# Fitting a minibinder to MxaD

How does a small helical protein grip a surface that is partly greasy, partly charged and partly bare backbone? That is the problem posed by this site on MxaD from *Methylobacillus*, where a helix lies beside strands and loops. All structures and binding outcomes here are computed predictions rather than measurements.

Target sequence: MVSSGINVDKQLSVRESVVLEASASEVWATIGLFGDMAWHPALASTEIVHGEEGQPGAMRVLTLKGGGTIHETLTAWDGQEMTLSYSITESVLPVSDYSATLSIQRDGSRSRVLWVSQFNRKPPSDDQAAIEAITGVFQSGLAQLKAVFR

Starting binder, 92 residues: SSASEAAELFASDDYTDSEKFRALREVAERDGPDALIDLFEALGDSLFEHPHVVILFFVSMPDFYDRLESSDNPEAAARVKARIKEYLDALQ

Here is the predicted structure of the unmutated complex.
């Protein structure tokens, strides 16, 4: 049986979190829009290129400040639970088979943002370079949120 | 110098992309980001042999690109930006 593309073992994972001095709904208004990642300091632009905001199957293109793109598909979105999940379809990042979830938990008057991913490396890069790239994306984004929501 | 040490490490096949990225980051931390601009220019075409090293900078140190915009040497900064664009386009 040809098994291409059905189930892929994902050998790598990155998990990062931050506690923000703002309510969960205030933070969700900023990070819960699939078509708007202006909050992330590495990006020059975000554009939905297929489908509709907040609807699974929507596709976005992220453009890095230096050039290069990341193409992503929204796979799940839940405004009540304040969670969204997505996958990468094409990217300059050294990863393959990538999926991730960005979510917010209420923490009294504060909130906890959790960003979790699973993926494989994209040859010729090594596993550690793939891990460091996604760690960099997550940490730089969450650090900016902490600066904005002090 | 840390730039010479980084250039030697960058040219070696004995080091991973992660190790090369960390060496270049050390130049930025110790000697400042403008020293890294000079190093990127000196490395030239060898950057294309390690296409993911530069991407690690943009996702881990996003203010590096902003510093290119305000460099005291705009001609070197412009050449580095053009090289980075070529490098990132080649990854597509």
């Amino acid at each position: 049986m040809v098994s291409s593309g059905i189930n892929v073992d994902k050998q790598l994972s990155v998990r990062e979190s931050v506690v923000l001095e703002a309510s969960a709904s205030e933070v969700w208004a900023t990070i819960g829009l699939f078509g708007d990642m202006a909050w992330h300091p590495a990006l020059a632009s975000t554009e939905i290129v297929h489908g509709e905001e907040g609807q699974p199957g929507a596709m976005r293109v992220l453009t890095l400040k230096g050039g290069g793109t990341i193409h992503e598909t929204l796979t799940a979105w839940d405004g009540q639970e304040m969670t969204l999940s997505y996958s990468i379809t094409e990217s300059v990042l050294p990863v393959s088979d990538y999926s991730a979830t960005l979510s917010i938990q209420r923490d009294g008057s504060r909130s906890r943002v959790l960003w979790v991913s699973q993926f494989n490396r994209k040859p010729p890069s090594d596993d550690q370079a793939a891990i460091e790239a996604i760690t960099g994306v997550f940490q730089s984004g969450l650090a900016q949120l902490k600066a904005v929501f002090r | 110098s840390s730039a010479s040490e980084a250039a030697e490490l960058f040219a070696s096949d004995d080091y991973t992309d992660s190790e090369k990225f960390r060496a270049l980051r050390e130049v930025a931390e110790r000697d400042g980001p403008d020293a890294l601009i000079d190093l990127f220019e000196a490395l030239g075409d060898s950057l294309f042999e390690h296409p993911h090293v530069v991407i690690l900078f943009f996702v881990s140190m996003p203010d590096f690109y902003d510093r290119l915009e305000s460099s005291d040497n705009p001609e070197a900064a412009a050449r580095v930006k053009a090289r980075i664009k070529e490098y990132l386009d080649a990854l597509q």

Each trial mutates the baseline, the best design so far. Residues belong to the binder unless labelled as the target's.

## Trial 1

What does D17E, a longer acid in helix 2, do?

Result: The prediction is about level, and the baseline stays. The backbone of D17 hydrogen-bonds to target D126. E17 only grazes that loop, and T16 loses its packing there, so these contacts appear dispensable.

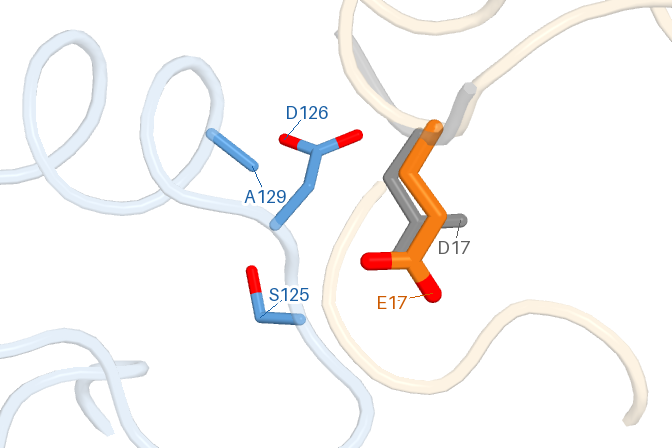
D17E near target S125, D126 and A129, with the old side chain gray, the new one orange and target residues blue, as in all close-ups. Each close-up shows one of several predicted models, with close polar atoms joined by dashes; only those that persist from model to model count as bonds in the text.

## Trial 2

How does S60L + I84M, in helices 5 and 7, fare?

Result: It comes out far behind in the prediction. Neither position has much target contact before or after. However, V59 loses its packing on target A133 and its backbone hydrogen bond to target S140. Helix 5 may be unseated, by either mutation or both.

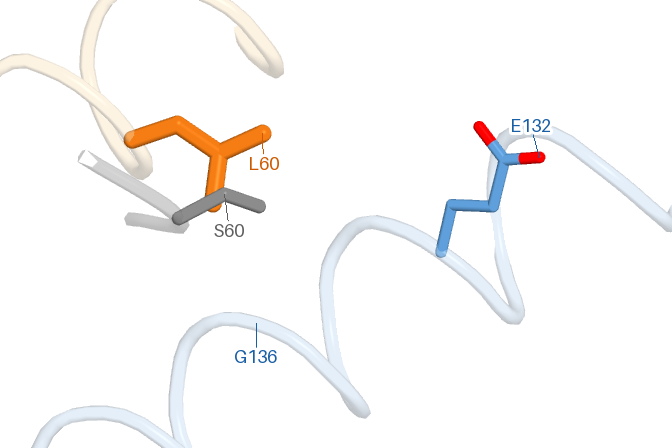
S60L near target E132 and G136.

## Trial 3

What follows from F58R + V59Q in helix 5?

Result: Predicted binding is far worse. In the baseline, F58 rests on target G66, and V59 on target A133, G136 and V137. The variant has no reliable docked position. Burying polar groups here is probably costly, though the two mutations cannot be separated.

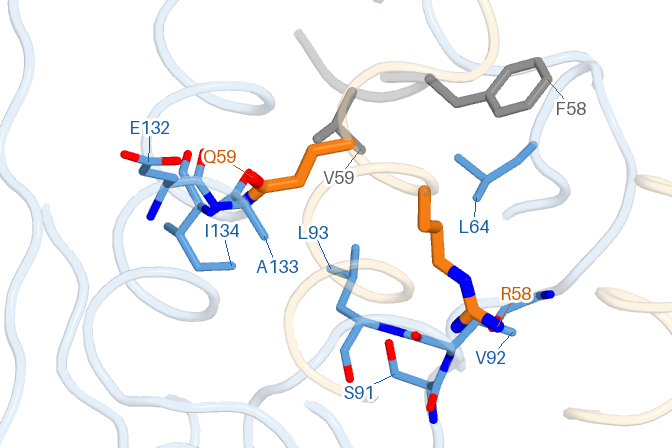
F58R + V59Q laid onto the earlier design's pose, with target residues including L64, V92 and A133.

## Trial 4

What does Q92N, a shorter amide at the C-terminus, change?

Result: The variant is predicted to bind better and becomes the baseline. Q92 hydrogen-bonds to target T69 and packs against target V92, while N92 only brushes them in this model. The contacts do not explain the gain.

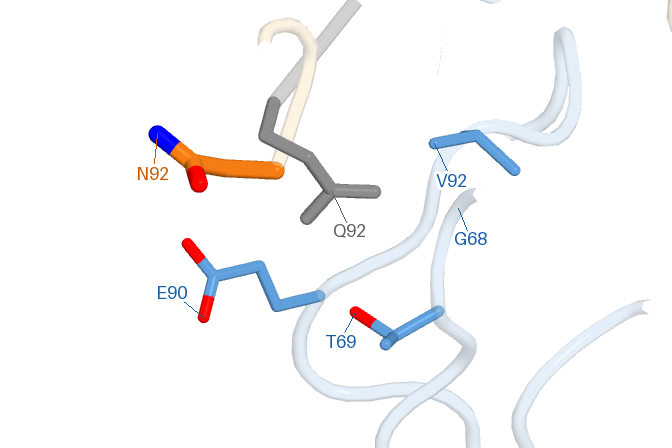
Q92N near target G68, T69, E90 and V92.

## Trial 5

What is the effect of A3M in helix 1?

Result: A3M comes out behind in the prediction. Neither side chain makes steady contact with the target, so the interface offers no explanation.

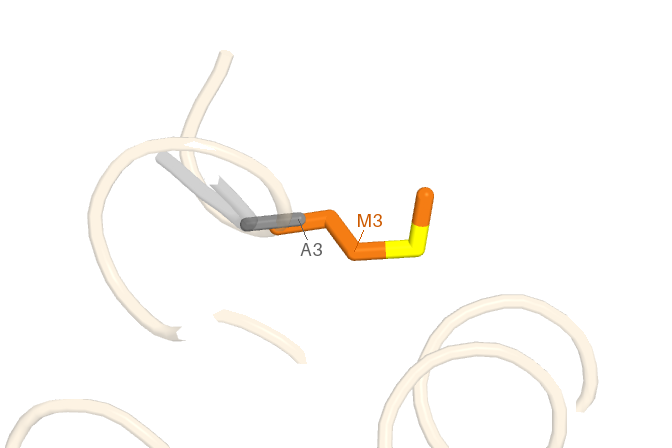
A3M, with no target residue close enough to draw.

## Trial 6

How does I55N + D89N, in helices 5 and 7, compare?

Result: The pair is predicted to bind worse. I55 packs against target V92 and L93. N55 keeps the V92 contact and adds a hydrogen bond to its backbone, but leaves L93. Meanwhile, N89 lacks the bond D89 makes to the backbone of target G68. Either loss could outweigh the new bond.

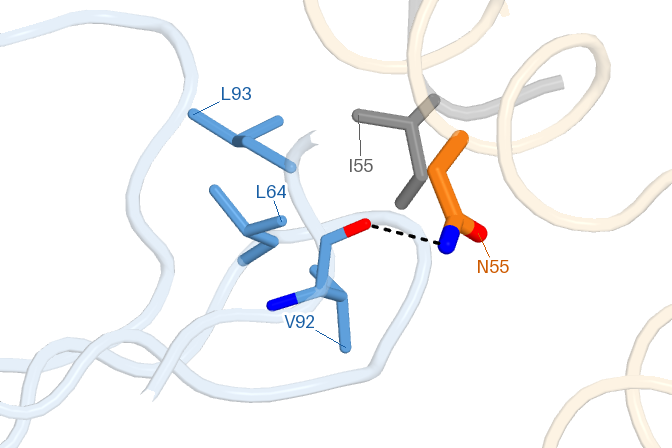
I55N near target L64, V92 and L93.

## Trial 7

What happens with P62D in helix 6?

Result: The prediction puts it far behind. Proline nestles against target P41, A42 and S140. Aspartate hydrogen-bonds to target S140 but leaves A42, and V59 loses its own bond to that serine. A charge probably suits this largely nonpolar spot poorly, and proline's rigidity may also matter.

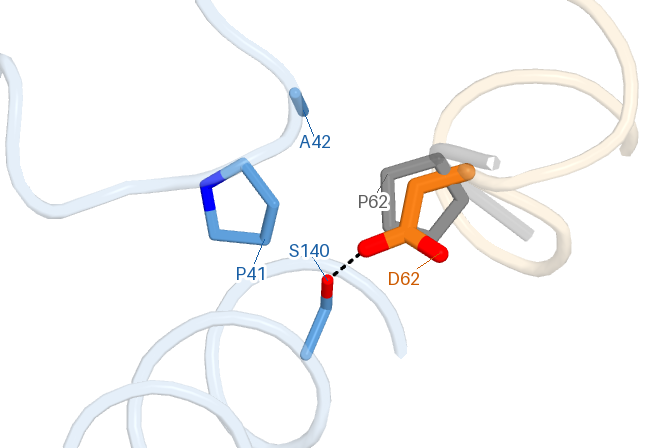
P62D near target P41, A42 and S140.

## Trial 8

What does D17S, which removes a charge from helix 2, do?

Result: It is predicted to bind far worse. In this baseline, D17 hydrogen-bonds to target S125 and D126, despite sharing the latter's charge, whereas serine scarcely reaches the loop. Since E17 also loses contact without penalty, the acid itself may matter more than these bonds.

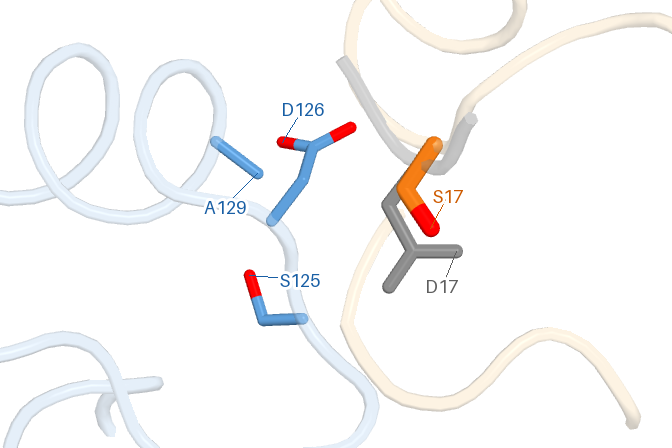
D17S near target S125, D126 and A129.

## Trial 9

How does F21M in helix 2 perform?

Result: This variant comes out far behind in the prediction. Methionine packs against target E132, which phenylalanine only skims. Yet V59 and D89 lose hydrogen bonds to the target, and L91 leaves target V92. The ring may brace the binder's helices from within.

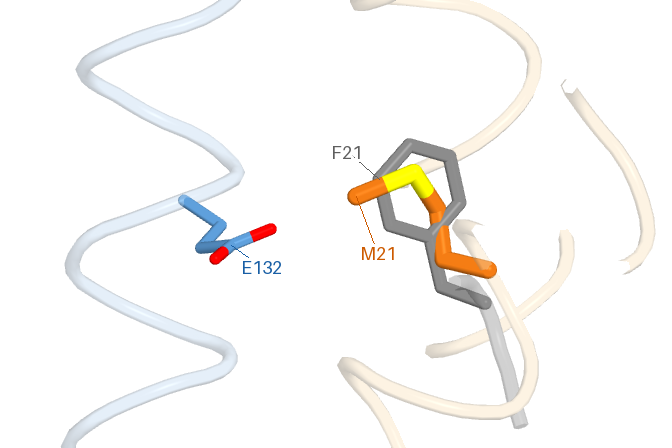
F21M near target E132.

## Trial 10

What comes of H52I + Y87V, in helices 5 and 7?

Result: Predicted binding is far better, and both mutations enter the baseline. H52 lies against target P94 and S125, and I52 against target P124 and S125. Position 87 has no steady target contact either way. F58 gains packing on target L64 and K65, and V59 on target G136, while D17 loses its hydrogen bonds. Helix 5 may sit more snugly, but neither mutation can be credited alone.

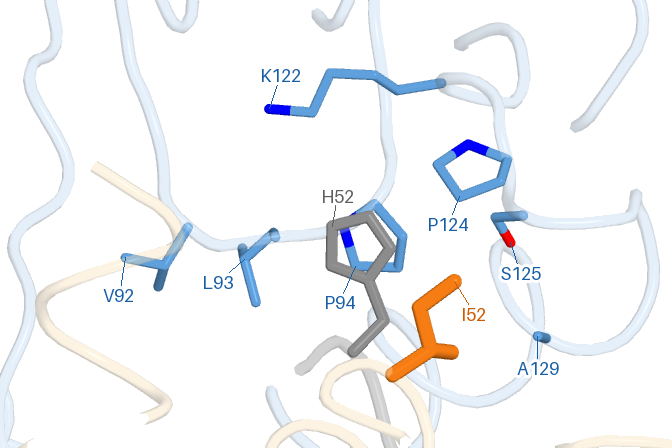
H52I near target residues including P94, P124 and S125.

## Trial 11

What does L88K, a new charge in helix 7, do?

Result: It falls behind in the prediction. Leucine covers target G66 and G67. Lysine keeps the G67 contact and hydrogen-bonds to the backbone of target K65, but I52 and I55 shed contacts. A nonpolar cover probably suits these glycines better than a positive charge beside the target's lysine.

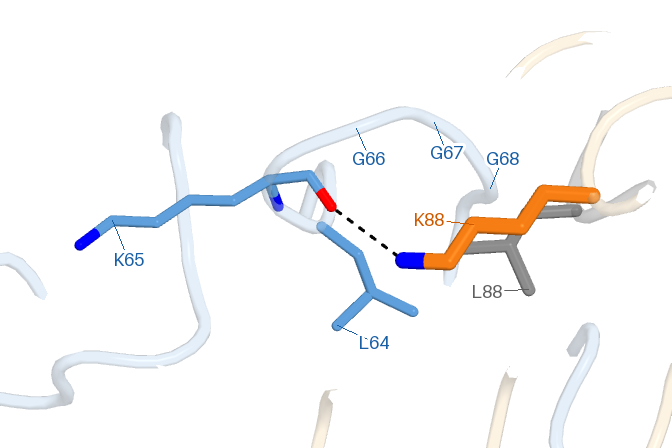
L88K near target L64, K65, G66, G67 and G68.

## Trial 12

How does N92D, amide to acid at the C-terminus, compare?

Result: N92D is predicted to bind worse. In the current baseline, N92 hydrogen-bonds to target T69 and packs against target T69 and V92. D92 holds no steady contact. Aspartate lacks the amide's hydrogen-bond donor and may be repelled by target E90.

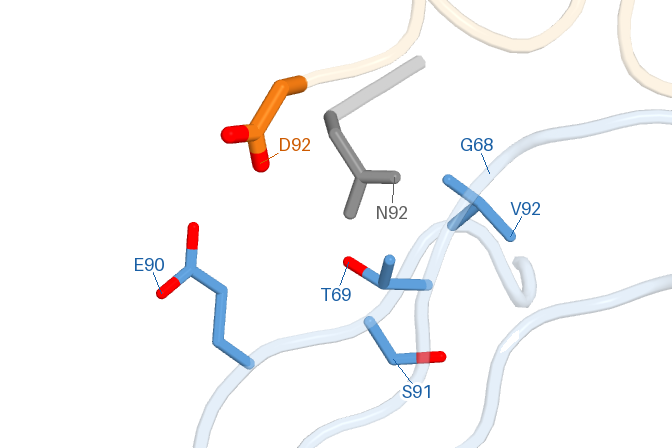
N92D near target T69, E90 and V92.

## Trial 13

What is the effect of S1G at the N-terminus?

Result: The prediction is essentially unchanged, as is the baseline. Neither residue engages the target.

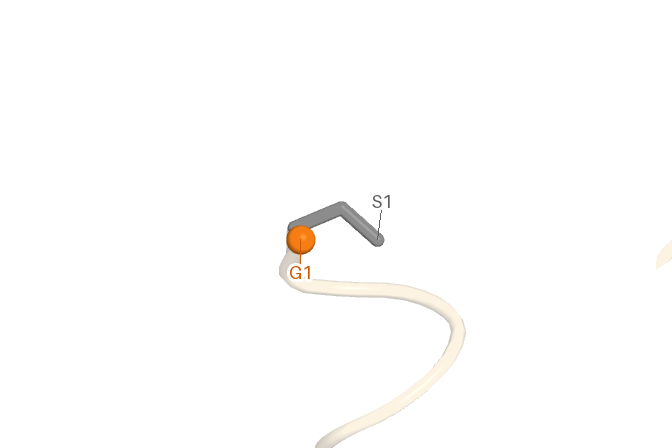
S1G, with no target residue close enough to draw.

## Trial 14

What does I55M, a more flexible side chain in helix 5, change?

Result: The two designs are about even in the prediction, so I55 stays. Packing shifts from target V92 and L93 to target L93 and P94. K85 gains contact while I52 and L56 lose some. This patch seems to accept either nonpolar shape.

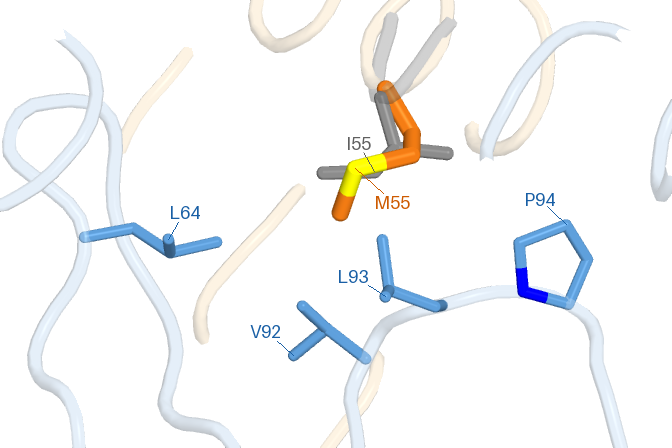
I55M near target L64, V92, L93 and P94.

## Trial 15

How does F58Y + N92L, in helix 5 and at the C-terminus, fare?

Result: The pair comes out behind in the prediction. Y58 gains a hydrogen bond to the backbone of target G66 but gives up phenylalanine's packing on target A42 and L64. L92 rests against target S91 and V92, without the bonds to T69. Either trade could be responsible.

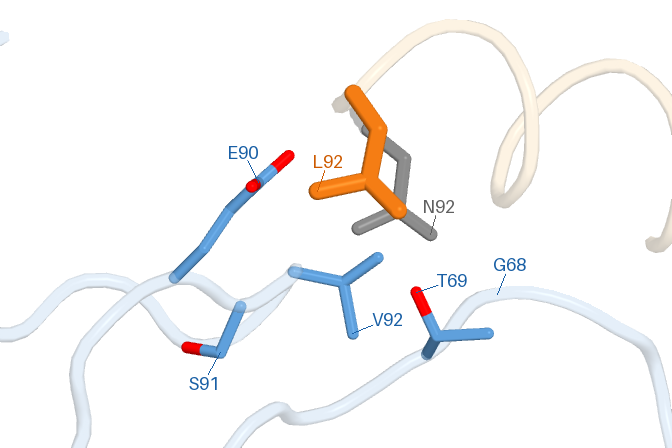
N92L near target T69, S91 and V92.

## Trial 16

What does F58V, a smaller side chain in helix 5, do?

Result: It is predicted to bind better and becomes the baseline. F58 presses against target A42, L64, K65 and G66, while valine makes only glancing contact. I55 and L56 also lose some packing. Relief of crowding is possible, but the contacts do not establish a cause.

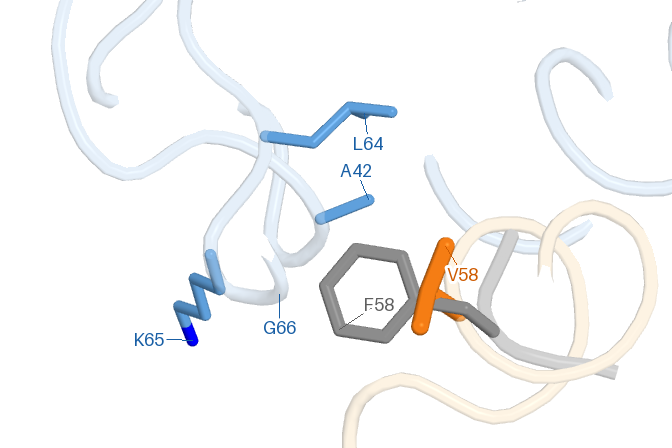
F58V near target A42, L64, K65 and G66.

## What the target wants

The best design carries H52I + F58V + Y87V + Q92N and is predicted to bind far better than the start, with a confidently modelled interface.

Final sequence: SSASEAAELFASDDYTDSEKFRALREVAERDGPDALIDLFEALGDSLFEHPIVVILFVVSMPDFYDRLESSDNPEAAARVKARIKEVLDALN

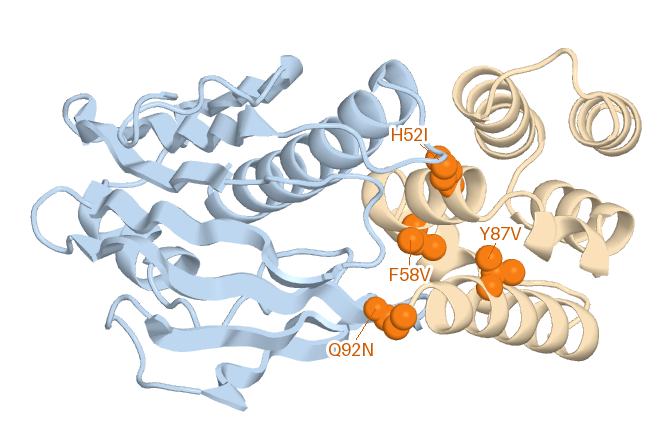
The final complex, with the target pale blue, the binder pale orange and side chains that differ from the start as orange spheres.

The predictions favor a nonpolar face on helix 5: I52 by target P124 and S125, isoleucine or methionine at 55 by the target's V92–P94 loop, and L56 and V59 on the target helix around A133. Valine is preferred to phenylalanine at 58. They also favor P62 against target P41 and A42, L88 over target G66 and G67, and a short neutral amide at 92 beside target T69.

Polar contacts complete the modelled interface. R22 forms a salt bridge with target E132, and D66 with target K65, though neither is tested by mutation. D89 hydrogen-bonds to the backbone of target G68.

The predictions favor keeping F21 and an acid at 17, despite their sparse target contact. They argue against charges at 62, 88 and 92, against making 58 and 59 polar together, and against trading nonpolar packing for an isolated hydrogen bond.